# Editing a nanobody against a NIPSNAP domain-containing protein

Target, a NIPSNAP domain-containing protein: MFYRRKHYIIKSSFIETFNDHFNNTNLPNQLKHGSRLVGRWMRDQKDGTTEVFAIWEYDHYEDYIAIETQIKNDRAHVARIKDWYELHGGRDHVLSEYILEVKNEALEDTVSK

Starting nanobody, numbered sequentially: QLQLVESGGGLVQPGGSLRLSCEASGFTFSKNLMGWYRQAPGKQRELVAFILGTGKIGYADSVKGRFTISRDNAKNTVYLQMNSLRPEDTAIYYCATLILDLSRNIKVRDYWGKGTPVTVSS

All structures and binding effects were computed, not measured.

## L52→K

The first mutant, L52→K in CDR2, was a predicted loss against the starting design, which remained the incumbent. Leucine had rested against target E62. Lysine might have paired with that acid, but the mutant yielded no reliable complex to inspect.

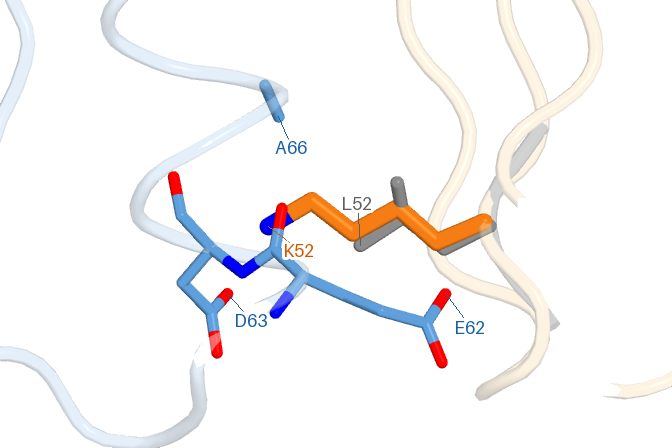
L52→K overlaid on the incumbent's pose near target E62, D63 and A66 (old side chain gray, new orange, target blue). The close-ups each come from a single predicted structure, whose polar contacts are dashed; the discussion ignores those that don't recur across predictions.

## L52→Q

L52→Q was also expected to reduce affinity. With glutamine replacing the leucine beside target E62, the nanobody again could not be placed convincingly. Glutamine is neutral, so length or flexibility seemed a likelier shared problem than charge.

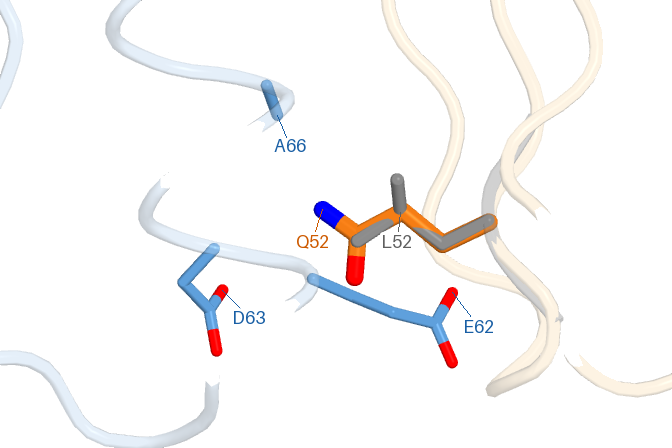
L52→Q overlaid on the incumbent's pose near target E62, D63 and A66.

## N32→R

In CDR1, N32→R was predicted to be harmful. Asparagine had only grazed target E62, yet the mutant had no dependable pose. Perhaps the much longer arginine did not fit within the loop.

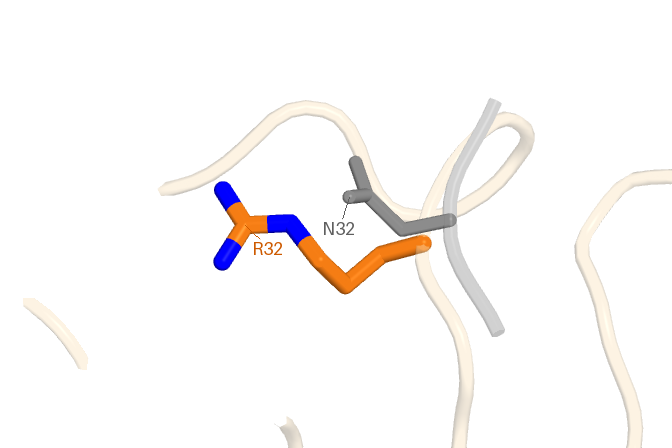
N32→R, with no target residue close enough to draw.

## L98→V

The CDR3 edit L98→V was superior by the score and entered the incumbent. Leucine had touched target I65 and T69; valine kept only I65. Elsewhere, binder L33 reached target I65, binder L52 met target A66, and binder D110 formed a salt bridge with target K72. The shorter side chain may have let its neighbors settle against the helix.

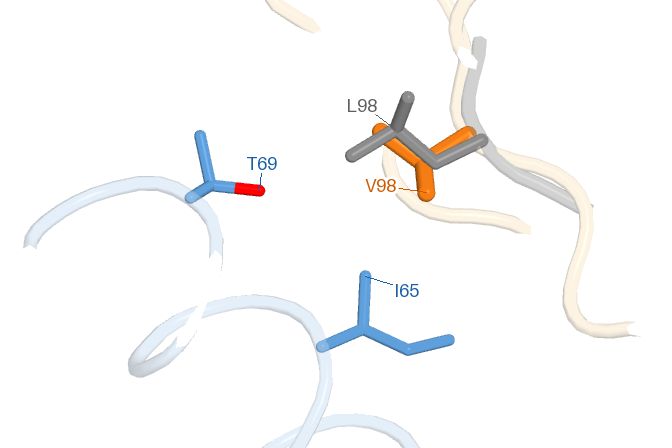
L98→V beside target I65 and T69.

## N105→S

N105→S in CDR3 was predicted to be harmless but no better, and was not kept. Serine preserved asparagine's hydrogen bond to the backbone of target N104, suggesting that either small polar residue could serve. Binder L102 also picked up target A106.

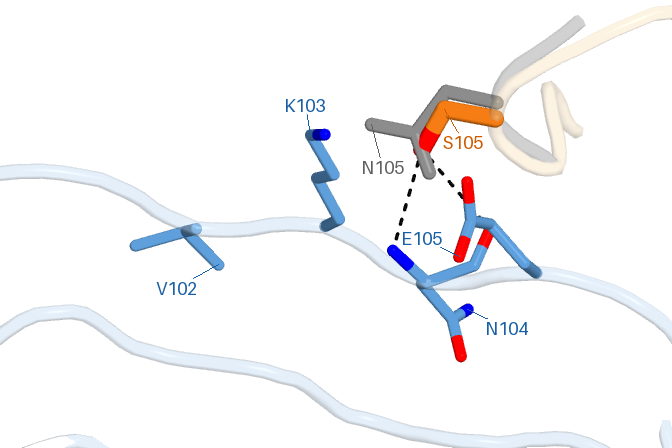
N105→S beside target V102, K103, N104 and E105.

## L33→W and L52→H

Pairing L33→W in CDR1 with L52→H in CDR2 brought a large predicted loss. Binder L33 had lain against target I65 and A66, and binder L52 against target E62 and A66. No credible complex emerged. The rings may have crowded the helix, though neither could be blamed individually.

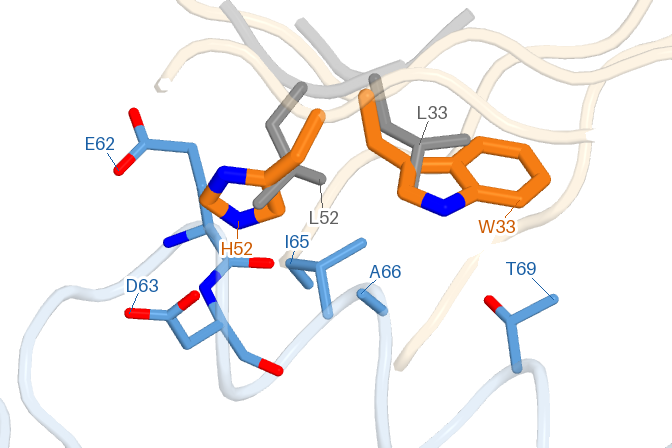
L33→W and L52→H near target E62, D63, I65, A66 and T69.

## G53→N and L102→I

The mutant carrying G53→N in CDR2 and L102→I in CDR3 was inferior by the score. Glycine's backbone had bonded to target E62; asparagine both hydrogen-bonded and packed there. Isoleucine met target A106 more fully than leucine had. However, backbone hydrogen bonds from binder K31 to target Y61 and binder T54 to target E62 disappeared, possibly outweighing the additions.

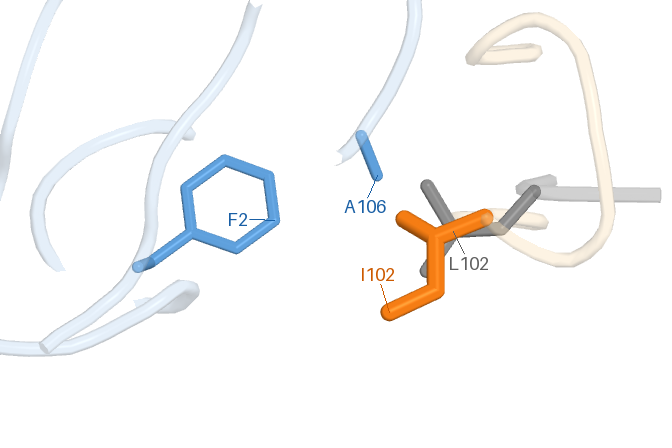
L102→I beside target F2 and A106.

## T54→R

T54→R in CDR2 was expected to enhance affinity and was carried forward. Arginine retained threonine's contact with target H60 and its backbone hydrogen bond to target E62. It added packing against E62 and salt bridges to target E62 and D63. A long, positive side chain plausibly suited this acidic end of the helix.

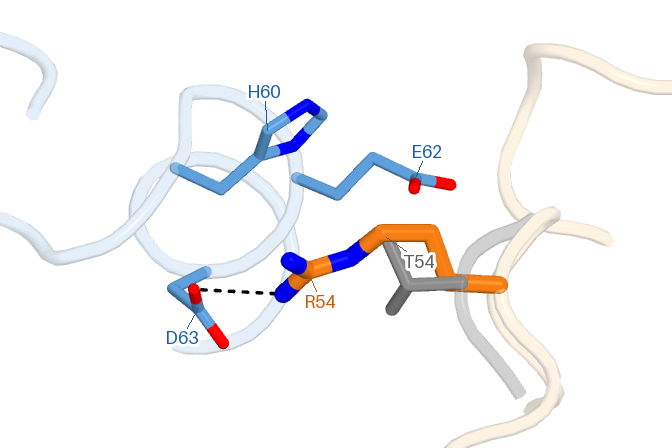
T54→R beside target H60, E62 and D63.

## L52→T

A predicted gain followed from L52→T, making this mutant the incumbent. Leucine had leaned on target E62 and A66; threonine gave up A66 but hydrogen-bonded to E62 while still packing against it. A compact hydroxyl-bearing residue apparently fitted where lysine and glutamine had not. The gain came although binder G53 lost its backbone bond to target E62 and binder R54 lost both salt bridges.

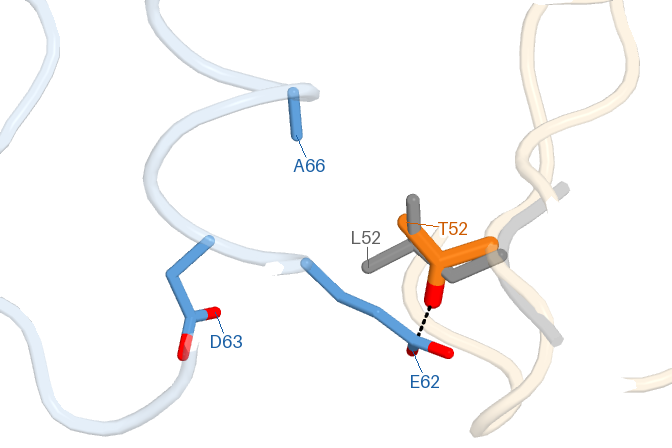
L52→T beside target E62, D63 and A66.

## G53→S

G53→S was predicted to be harmful. Glycine now only brushed target E62, whereas serine bonded to it through both backbone and side chain, and binder L33 added a backbone bond. In exchange, binder R54 lost its hydrogen bonds to target H60 and E62, and binder Y37 lost one to target N73. Glycine may have permitted a loop shape that positioned its neighbor well.

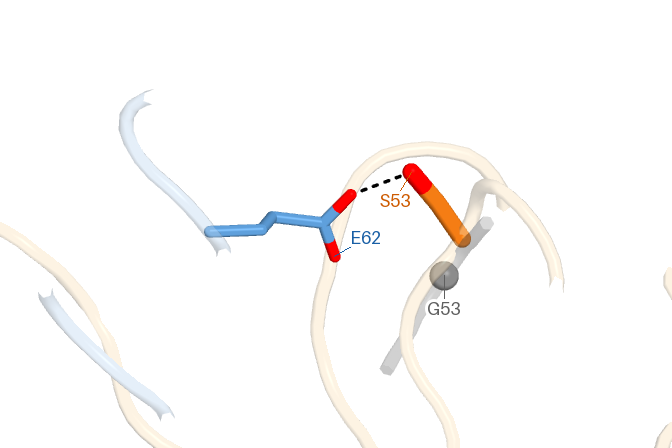
G53→S beside target E62.

## L100→F and N105→S

Together, the CDR3 edits L100→F and N105→S were predicted to be helpful, and both joined the incumbent. Phenylalanine, like leucine, contacted target Y61 and I65. Serine gave up asparagine's packing against target K103 and its bond to target N104. Binder L102 reached target Y61, to which binder K31 lost its backbone bond, and binder R104 paired backbones with target A106.

Since N105→S alone had been neutral in an earlier background, phenylalanine was the likelier contributor, perhaps by covering the hydrophobic patch more fully.

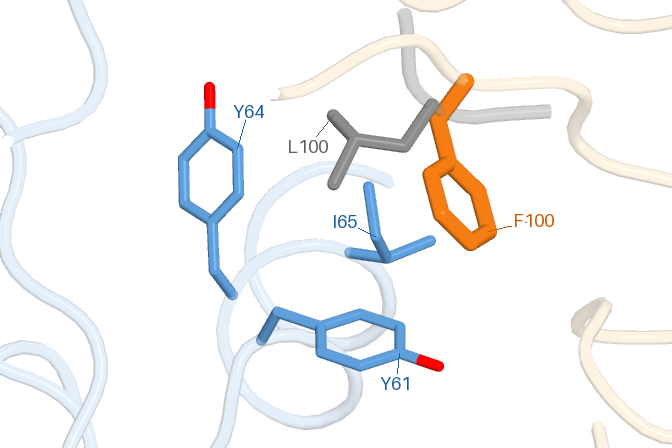
L100→F beside target Y61, Y64 and I65.

## V98→T and S105→G

V98→T with S105→G, both in CDR3, was expected to reduce affinity. Threonine kept valine's contact with target I65, and glycine, like serine, hardly met the target. The backbone bond between binder R104 and target A106 was lost. A hydroxyl against a nonpolar surface or a floppier loop could have been responsible.

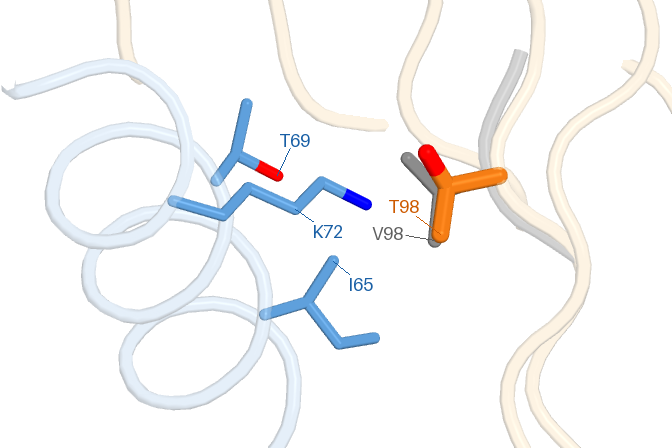
V98→T beside target I65, T69 and K72.

## F50→Y and G53→R

The CDR2 mutant with F50→Y and G53→R was far inferior by the score. Phenylalanine had covered target A66 and Q70, while glycine had skimmed target E62. Without a trustworthy pose, the effects of the added hydroxyl and the bulky arginine could not be separated.

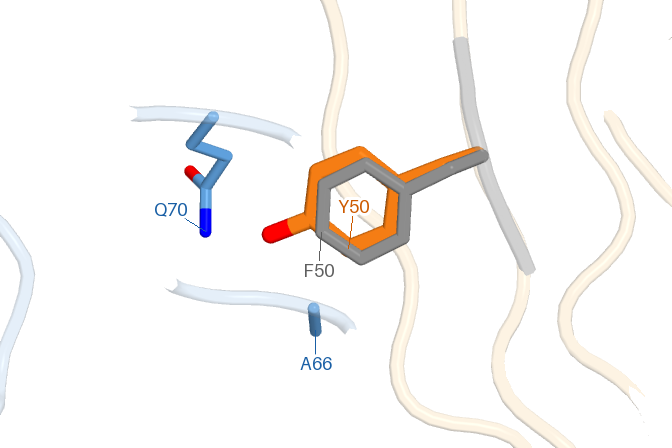
F50→Y overlaid on the incumbent's pose near target A66 and Q70.

## I106→Y

I106→Y in CDR3 caused a large predicted loss. Isoleucine had nestled among target R4, Y64, N104, E105 and A106, pairing backbones with N104. Tyrosine kept only the packing against target N104 and E105, and binder R104 lost its backbone bond to target A106. The ring was probably too large for the site and displaced the loop from the strand.

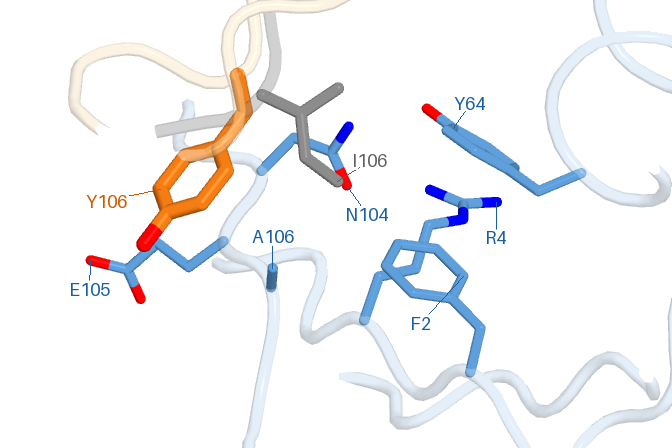
I106→Y among target F2, R4, Y64, N104, E105 and A106.

## R54→S and V98→T

Combining R54→S with V98→T was predicted to be harmful. Serine still touched target E62 but lacked arginine's backbone bond there and its hold on target H60. Threonine left target I65 and scarcely reached target K72. Contacts shifted elsewhere too: binder F100 lost target Y61, for example, while binder F50 gained target T69. Either edit could have contributed.

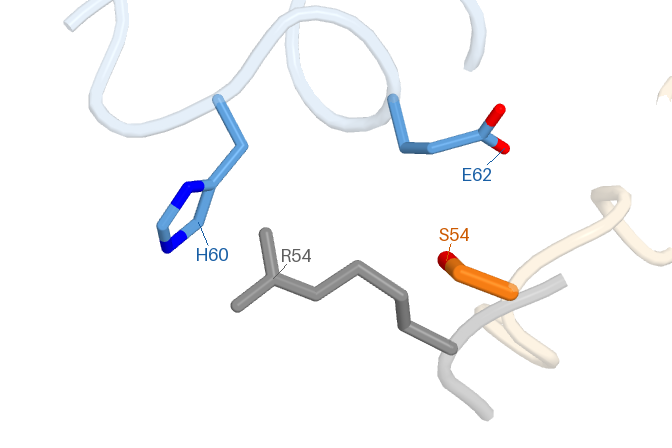
R54→S in the double mutant, beside target H60 and E62.

## R54→S

Alone, R54→S was expected to reduce affinity greatly. Serine hydrogen-bonded to target E62 through backbone and side chain, but arginine's packing and its hydrogen bond to target H60 were gone, suggesting that reach mattered. The contacts did not explain why this loss exceeded the double mutant's.

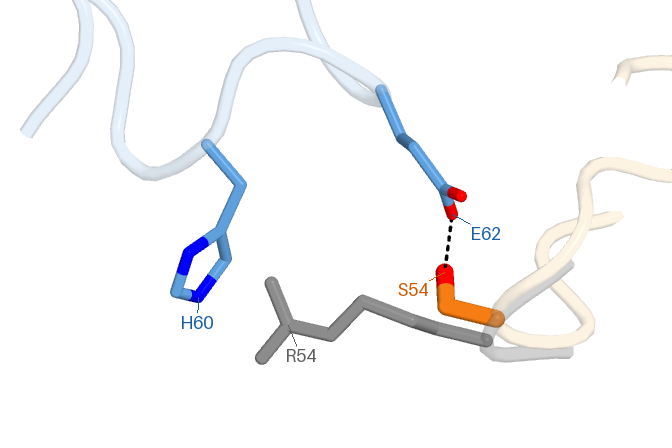
R54→S beside target H60 and E62.

## S105→Y

S105→Y left predicted affinity essentially unchanged, so the incumbent stayed. Serine had made only glancing contact with target N104 and E105, whereas tyrosine lay against target K103 and E105. This CDR3 position seemed to tolerate bulk without rewarding it.

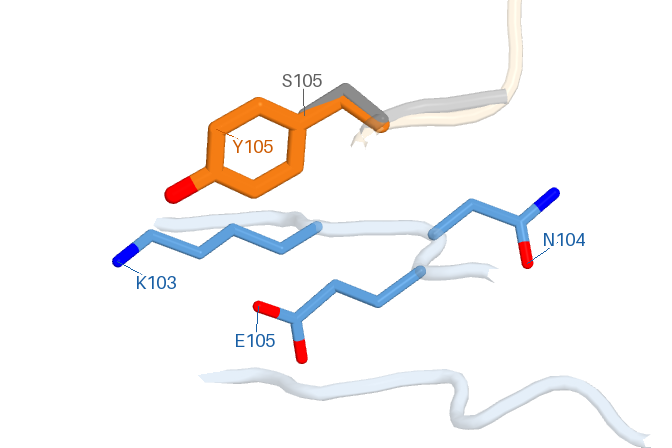
S105→Y beside target K103, N104 and E105.

## V108→D

V108→D in CDR3 was a predicted loss. Valine had sat at the fringe of target I65 and K72, and aspartate formed a salt bridge with that lysine. Despite other new contacts, binder V98 lost target I65, binder L102 lost target F2, and binder R104 lost its backbone bond to target A106. The charge pair may not have repaid the disturbance to the loop.

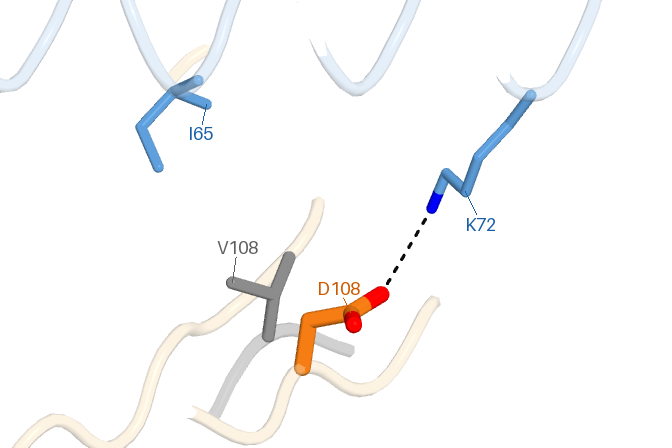
V108→D beside target I65 and K72.

## What the predictions favored

The best design carried L52→T, T54→R, L98→V, L100→F and N105→S, and was far superior to the start by the score.

Final nanobody: QLQLVESGGGLVQPGGSLRLSCEASGFTFSKNLMGWYRQAPGKQRELVAFITGRGKIGYADSVKGRFTISRDNAKNTVYLQMNSLRPEDTAIYYCATVIFDLSRSIKVRDYWGKGTPVTVSS

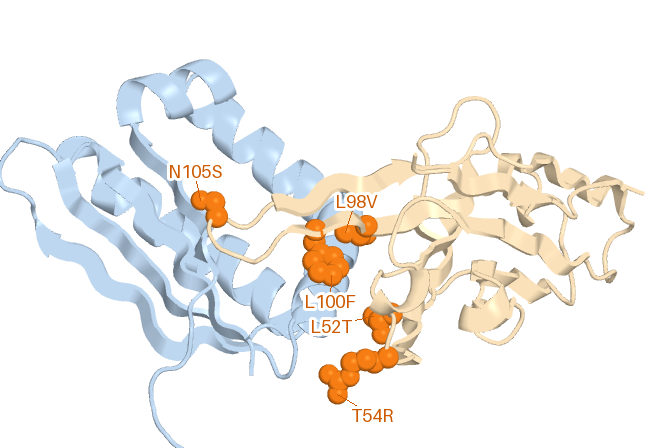
The final complex, with the target pale blue, the binder pale orange and the changed side chains as orange spheres.

At the acidic end of the target helix, the predictions favored a compact hydrogen-bonding residue at binder position 52, glycine at 53, and a long arginine at 54 reaching target H60 and E62. Along the helix's nonpolar face, they favored a small valine at binder 98 against target I65, and probably an aromatic ring at 100 against target Y61 and I65. At the target strands, binder I106 supplied branched aliphatic packing, with backbone bonds alongside, while binder position 105 was permissive.

Unchanged binder residues completed the modelled interface. L33, F50 and L102 provided hydrophobic packing, K56 and D110 formed salt bridges with target D63 and K72 respectively, and framework residues met target N73 and R75.

The predictions disfavored long polar side chains at binder 52, arginine at 32, serine at 54, tyrosine at 106 and aspartate at 108, as well as every mutant that replaced G53. A new hydrogen bond or salt bridge was no guarantee of a predicted gain, and had to be weighed against the contacts lost around it.